Researcher: The target is SecA, the motor protein that drives secretion across bacterial membranes, here a Bacillaceae fragment that may be a single domain. Its exposed strands carry greasy leucines, while nearby loops carry both acids and lysines. A binder has to cover the grease and still satisfy the charges. The binder is an antibody Fv, numbered straight along each chain.

Target: MFAVHFFEKKNLLLSQLLNRVPTEGEDLKIKGRKAKVTSVTNVDEKIVHVQVVVETVTKSKFVVDNAKKKKK

Starting VH and VL: VH: EVQLVESGGGLVQPGGSLRLSCAASGYDIESFGMNWVRQAPGKGLEWMGWINTFFDDTIYADSVKGRFTFSLDTSKSTAYLQMNSLRAEDTAVYYCARINEYFTPAYWGQGTLVTVSS VL: DIQMTQSPSSLSASVGDRVTITCKASQNISSYLAWYQQKPGKAPKALIYSASKLQSGVPYRFSGSGSGTDFTLTISSLQPEDFATYYCQQYRNVPPTFGQGTKVEIK

In silico complex, binder last:
Amino acid sequence: MFAVHFFEKKNLLLSQLLNRVPTEGEDLKIKGRKAKVTSVTNVDEKIVHVQVVVETVTKSKFVVDNAKKKKK
Amino acid sequence: EVQLVESGGGLVQPGGSLRLSCAASGYDIESFGMNWVRQAPGKGLEWMGWINTFFDDTIYADSVKGRFTFSLDTSKSTAYLQMNSLRAEDTAVYYCARINEYFTPAYWGQGTLVTVSS
Amino acid sequence: DIQMTQSPSSLSASVGDRVTITCKASQNISSYLAWYQQKPGKAPKALIYSASKLQSGVPYRFSGSGSGTDFTLTISSLQPEDFATYYCQQYRNVPPTFGQGTKVEIK
């Protein structure tokens, strides 16, 4: 059993006891959002830090009328 | 505040079945796995297994493997323990317990008693 | 499986006493050890994690020490509410395993 800490940059997202260690490039679901493992660091034989990139669920909070782009 | 509430315990005959529920509140049940721990009357604590939603991995202690099934309903924030082929030695108070960020079961429910008796 | 052996199995002490409970692992568990308090009819309460780190909300009279195979829980000044059974647990290997418990009785 491994103690796995998941980080996005320096931000701890979650901590889990897992039967296996995630591998670099693996697709994961973290708190309902897609994430991809970017690196795996063994702190010791049982403690692992995993860097992920989490999918952004919102592309834009701002909706702009593109009247300038539609000229011409 | 993290709260866990077990329910569904009761009296059942050997060979019978029972389903326990563990209602979780105060956190996202997907963010931490759930331990099941039991305690026979007058005895110590026995880890029965662990369920996490992360890899769809579930780990059972040898004493319950094949007879007990853990599951989660994340939409109801509830963990379940299905017990089949019950034996007298399964008589115990059953606890669900969530780990803290440092991997110890820090949050426990109040427990629910299961009595397996003819 | 890693066996956890607690000593003593029970003890009696007076309010204000320093109480020491030991836990020995059958193999090296580094610092992956927790301590729990359980009062009669109640669920266990986490006291210590990572061998020596105090769980939030736990009084400072509780402390833990050790690494490897030998671990100690200390109550610096025993209070009436500390009447309970105490368990250690290793969580380095699957299955995580508990010690058999130490019952602390207040005279």

What is the footing for judging changes?

Modeller: The structures and the binding outcomes are all computed predictions, not laboratory measurements. The starting design has no pose the model trusts, so its early contacts can't be read.

Researcher: Begin with VH F32H+N52L. F32 is in CDR-H1 and N52 in CDR-H2.

Modeller: Neither old residue has a contact we can rely on. The double mutant is less likely to bind, by the model, so the start remains the running best. The new H32 and L52 aren't reliably placed either. One substitution makes a greasy ring more polar and the other makes a polar side chain greasy, and the pair can't say which matters.

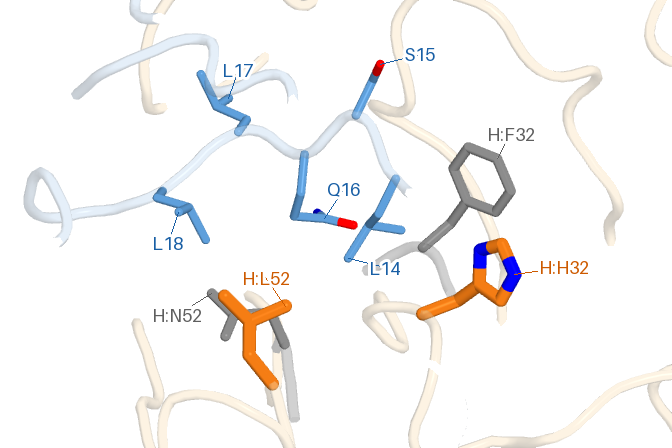
VH F32H and N52L near target L14, S15, Q16, L17 and L18, with old side chains gray, new ones orange and target residues blue. Each close-up shows one of several predicted models, with close polar atoms joined by dashes; the description keeps to bonds found in a majority of the models.

Researcher: Next is VL V94I, in CDR-L3, which adds a little greasy bulk.

Modeller: V94 has no trustworthy contact beforehand. The prediction hardly moves, and the substitution is not kept. I94 does rest against target M1, a sensible greasy pairing, but that contact brings no predicted gain.

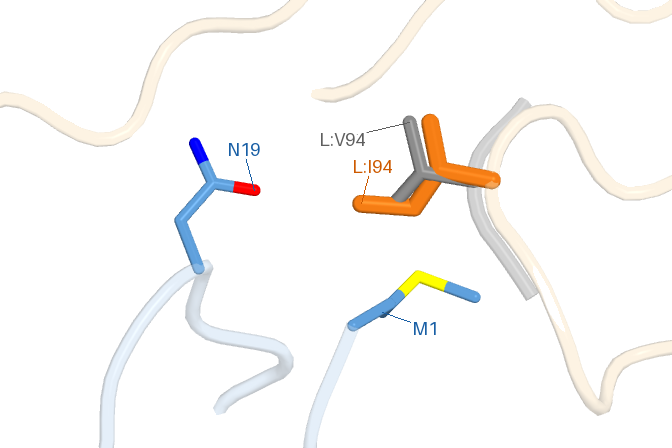
VL V94I beside target M1 and N19.

Researcher: Now VH D28Y+F103R. D28 is in CDR-H1, F103 in CDR-H3. An acid becomes an aromatic, and an aromatic becomes a base.

Modeller: Again the old contacts are unresolved. This mutant comes out behind in the prediction, and the start stands. The new side chains have no dependable placement, so the contacts don't explain the loss or divide it between the two.

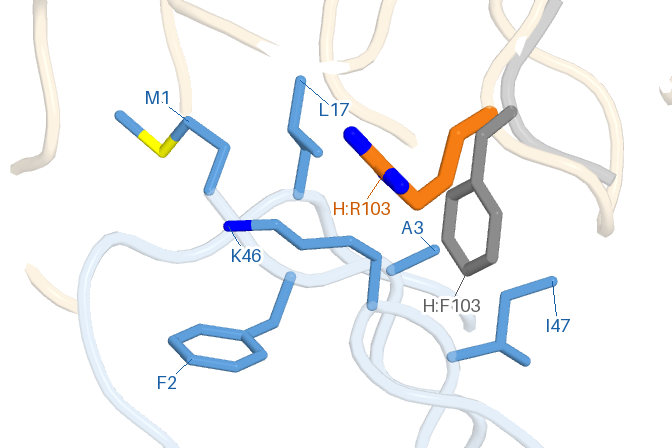
VH F103R near target M1, F2, A3, L17, K46 and I47, with the old binder laid onto the new pose.

Researcher: VH S31T, in CDR-H1, adds just one methyl group and keeps the hydroxyl.

Modeller: S31 starts without a readable contact. The substitution is predicted to strengthen binding, and it becomes the running best. T31 now sits against target L14, and its side chain hydrogen-bonds to K31. Its backbone pairs with the backbone of S15 and also bonds to Q16. The likely reason is that the extra methyl suits the leucine while the hydroxyl still serves the polar neighbor.

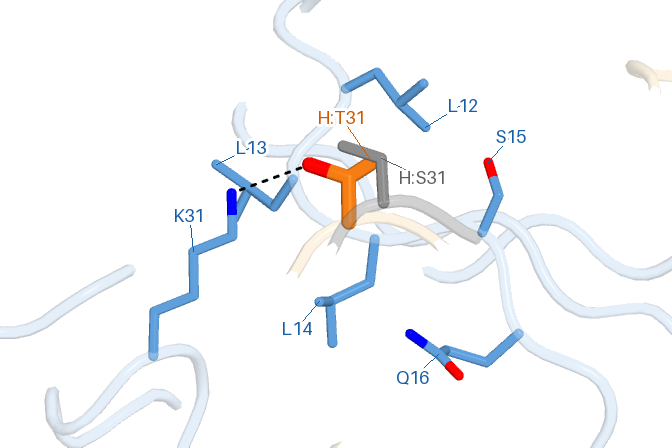
VH S31T among target L12, L13, L14, S15, Q16 and K31, with the old binder laid onto the new pose.

Researcher: On that background, VH T53R puts a long, positive side chain in CDR-H2.

Modeller: T53 only grazes target L14 and Q16. With arginine there, the mutant is much less likely to bind, by the model, so T53 stays. R53 has no reliable placement. A plausible reason is that a bulky charge fits poorly beside a leucine.

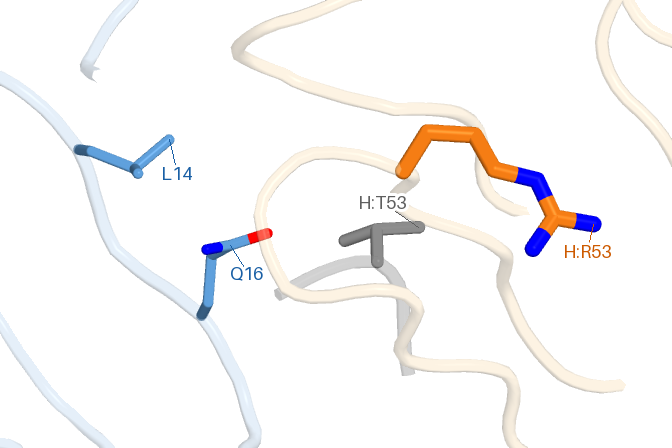
VH T53R near target L14 and Q16.

Researcher: VL R92K, in CDR-L3, swaps one positive side chain for another.

Modeller: R92 forms a salt bridge with target E45, and its backbone hydrogen-bonds to K46. The lysine mutant comes out ahead in the prediction and is the new running best. K92 keeps both contacts, so the contact list shows why lysine is tolerated but not why it does better.

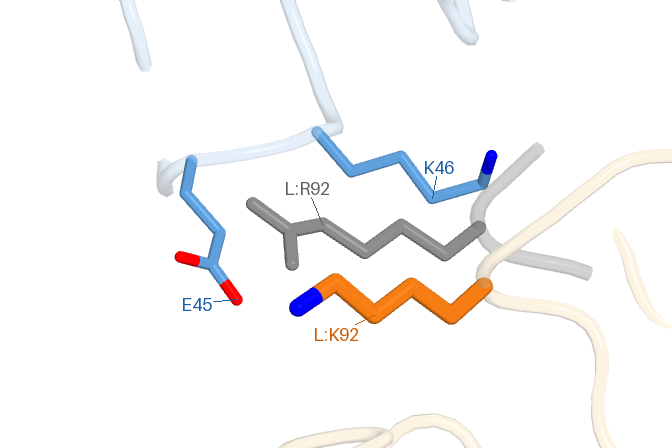
VL R92K facing target E45 and K46.

Researcher: VH G33R gives a CDR-H1 glycine a large, charged side chain.

Modeller: G33 lightly touches target S15 and Q16. The substitution is predicted to weaken binding severely, and glycine is retained. R33 can't be placed with confidence. Most likely, there is little room for a long side chain where the loop runs this close to the target.

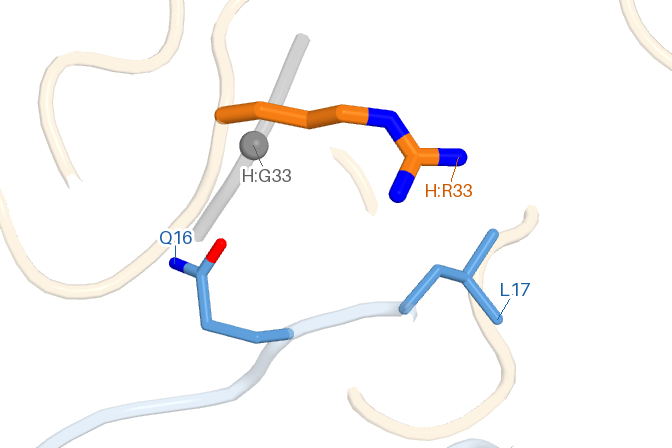
VH G33R near target Q16 and L17.

Researcher: VL N93W, in CDR-L3, exchanges a small polar residue for the largest aromatic.

Modeller: N93 has no lasting contact with the target. Predicted binding is about level with the running best, which is left unchanged. W93 finds no lasting contact either, so the flat result probably reflects a side chain that is away from the interface.

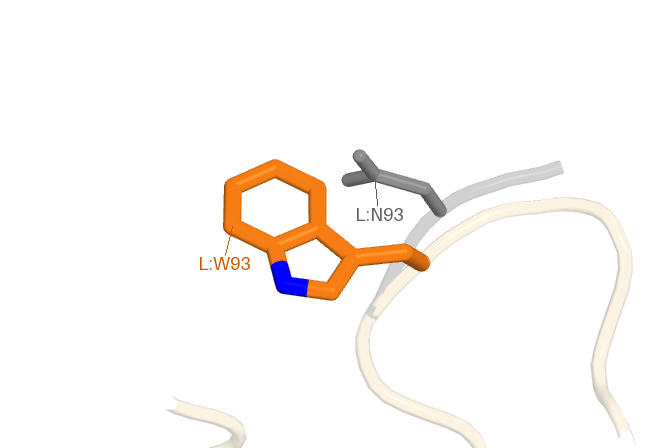
VL N93W, with no target residue close enough to be drawn.

Researcher: VH N52L returns, this time with VL Y32W from CDR-L1.

Modeller: N52 sits against target Q16, and its side chain hydrogen-bonds to the backbone of L17. VL Y32 hydrogen-bonds to D44 and to the backbone of K46, while lying against D44, E45 and K46. By the model, the double mutant is less likely to bind, and it is dropped. L52 still covers Q16 but loses the bond to L17. W32 shifts onto A3, K46 and I47 without Y32's hydrogen bonds. Elsewhere, VH T31 loses its backbone bond to Q16, and VH F103 comes off I47. Lost polar contacts are a reasonable explanation, though the two substitutions can't be separated.

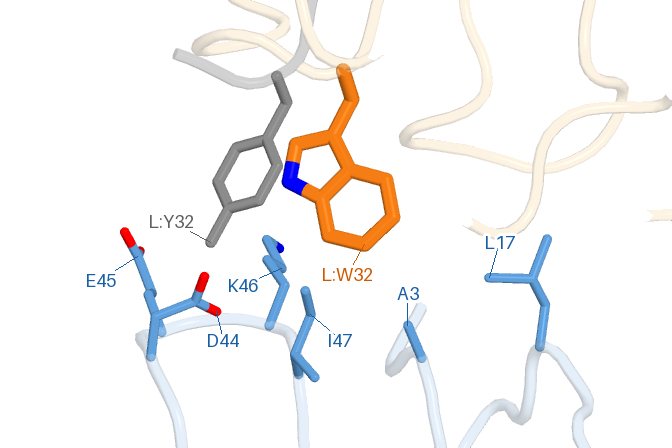
VL Y32W near target A3, L17, D44, E45, K46 and I47.

Researcher: VH T31E+VL S30M changes CDR-H1 and CDR-L1 together. Glutamate might attract K31, while methionine gives up a hydroxyl.

Modeller: T31 lies against target L12 and L14, bonds to K31 through its side chain, and keeps its backbone bonds to S15 and Q16. VL S30 hydrogen-bonds to E45. The pair falls far behind in the prediction, so both old residues stay. Neither new side chain has a trusted position. A charge set among leucines may contribute, as may the lost serine hydroxyl; the pair leaves that open.

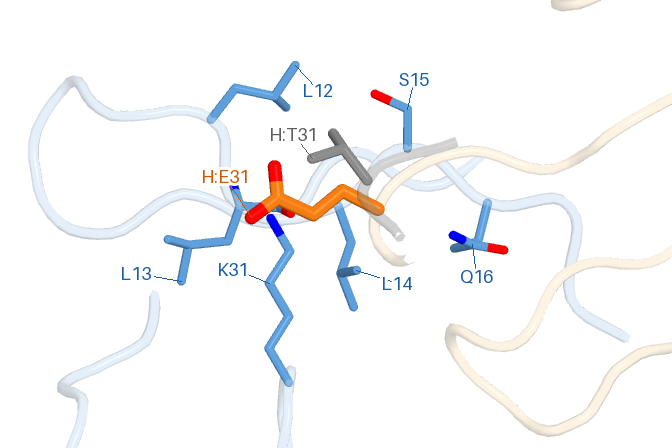
VH T31E near target L12, L13, L14, S15, Q16 and K31, with the mutant laid onto the earlier design's pose.

Researcher: VH I99N, in CDR-H3, trades a greasy residue for a polar one.

Modeller: I99 makes only slight contact with target S15. The asparagine mutant is more likely to bind, by the model, and is carried forward. N99 makes an equally slight contact, now with L17. That is too little to explain the gain.

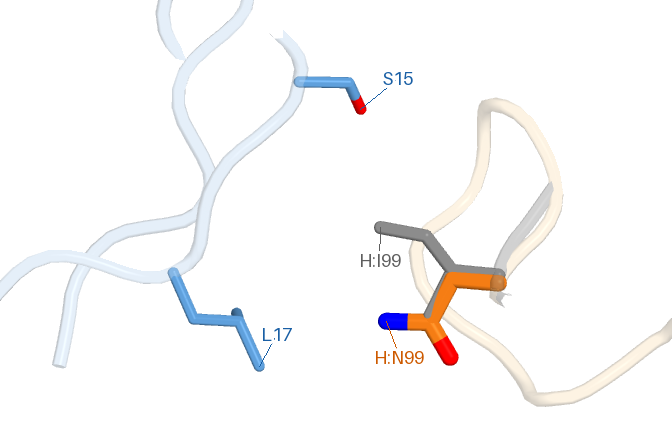
VH I99N near target S15 and L17.

Researcher: VH F55T+E101I removes a large aromatic from CDR-H2 and an acid from CDR-H3.

Modeller: F55 covers target L18, R20, P22 and L28, and the backbone of E101 hydrogen-bonds to H5. Even so, the double mutant is predicted to strengthen binding and becomes the running best. T55 has no lasting contact, and I101 keeps the backbone bond to H5. VH W50 now rests on M1. Against that, VH E30 leaves K31, and T31 loses L12 and its backbone bond to Q16. More contacts go than come, so they don't account for the improvement, and the credit can't be assigned to either substitution.

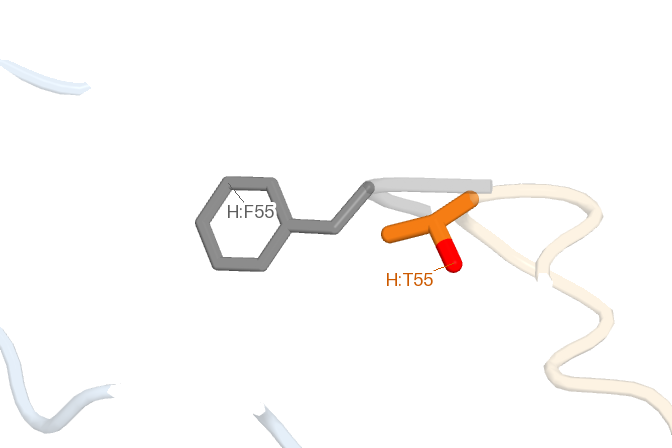
VH F55T, with the old binder laid onto the new pose and no target residue close enough to be drawn.

Researcher: Back to VL position 92 with K92N, which removes the positive charge.

Modeller: K92 holds the salt bridge with target E45. Losing it leaves predicted binding essentially unchanged, and K92 is kept. N92 hydrogen-bonds to K46 through both backbone and side chain, while VL S30 loses its bond to E45 and VL Y91 its backbone bond to K46. The new polar contacts may offset the lost ones.

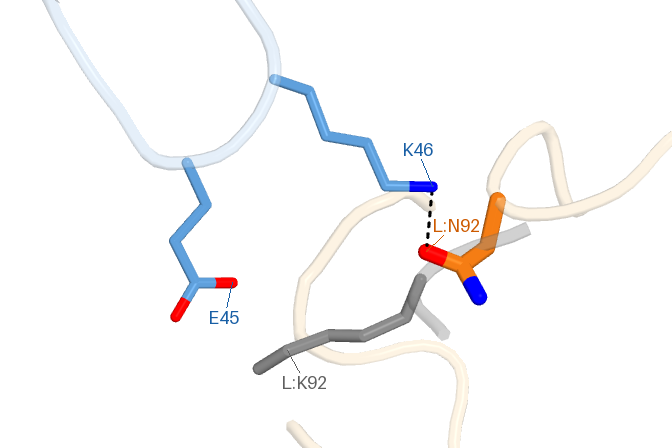
VL K92N near target E45 and K46.

Researcher: VH F32I tests CDR-H1 position 32 alone, keeping it greasy but not aromatic.

Modeller: F32 lies against target L12 and S15. The isoleucine mutant trails the running best by a wide margin in the prediction, so F32 stays. I32 merely brushes S15 and Q16. VH W50 also leaves M1, and VH F103 leaves I47. T31 regains L12 and its backbone bond to Q16, and VL Y32 gains packing on D44, but these don't compensate. Greasiness alone seems insufficient here; the broad aromatic ring probably matters.

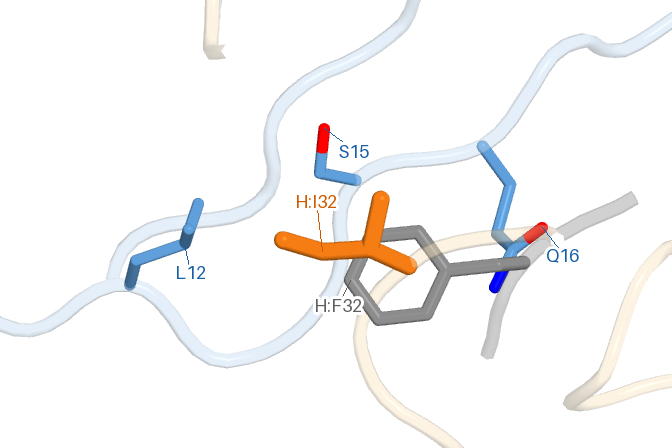
VH F32I near target L12, S15 and Q16.

Researcher: VL Y91F, in CDR-L3, removes only a hydroxyl.

Modeller: Y91 meets target K46 through a backbone hydrogen bond. The model sees no real difference, and tyrosine remains. F91 makes the same bond, which fits a contact that doesn't use the side chain's hydroxyl.

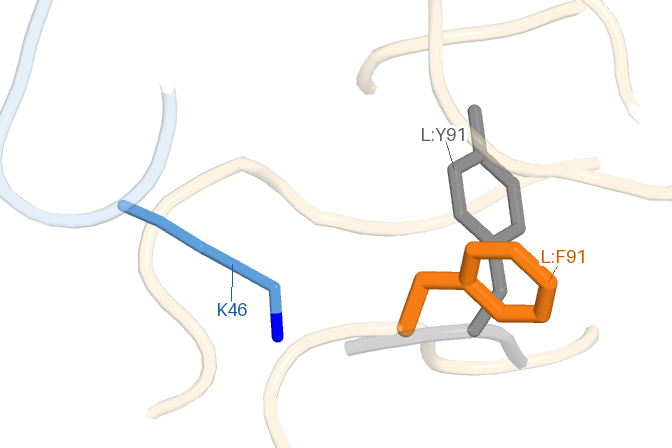
VL Y91F near target K46.

Researcher: Which design leads overall?

Modeller: The F55T+E101I mutant, which also carries VH S31T and I99N and VL R92K. It is predicted to bind far better than the start, and its modelled interface is now confident.

Best VH and VL: VH: EVQLVESGGGLVQPGGSLRLSCAASGYDIETFGMNWVRQAPGKGLEWMGWINTFTDDTIYADSVKGRFTFSLDTSKSTAYLQMNSLRAEDTAVYYCARNNIYFTPAYWGQGTLVTVSS VL: DIQMTQSPSSLSASVGDRVTITCKASQNISSYLAWYQQKPGKAPKALIYSASKLQSGVPYRFSGSGSGTDFTLTISSLQPEDFATYYCQQYKNVPPTFGQGTKVEIK

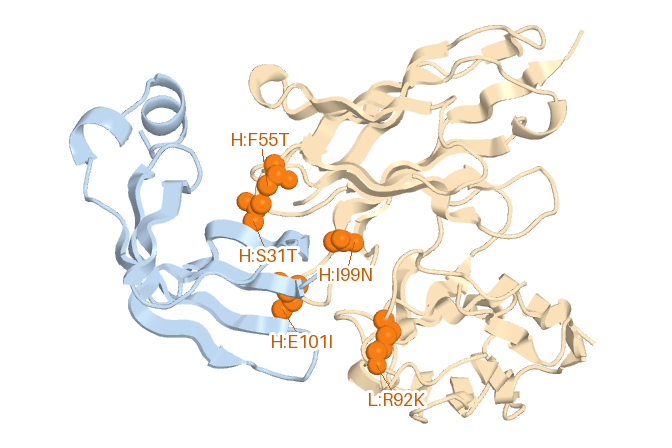
The whole complex, with target pale blue, binder pale orange and the side chains that differ from the start as orange spheres.

Researcher: So what does this target want from a binder?

Modeller: The predictions favor aromatic cover over the greasy strands. VH F32 sits on L12 and S15, and isoleucine is a poor substitute. F54 covers L14, Q16, I30 and K31, F103 reaches A3, H5, S15, Q16, L17 and I47, and W50 rests on M1 and L17. F54 and W50 were never varied, and F103R was tried only alongside D28Y.

Around that core, they favor compact residues and matched polarity. Threonine at VH 31 does better than serine. Keep VH G33 and T53, and avoid arginine at either. VH D28 forms a salt bridge with K31. VH N52 bonds to the backbone of L17, and leucine there was in a losing pair twice, though never tested alone.

On the light chain, S30 and Y32 bond to E45 and D44, respectively. Their replacements also lost only in pairs, so keeping them is prudent rather than proven. At VL 92, lysine is favored over arginine, but asparagine does about as well as lysine, so a positive charge isn't strictly required. VL 91, 93 and 94 tolerate the changes tried. Finally, more grease isn't always better: losing VH I99 helped, as did losing F55 together with E101.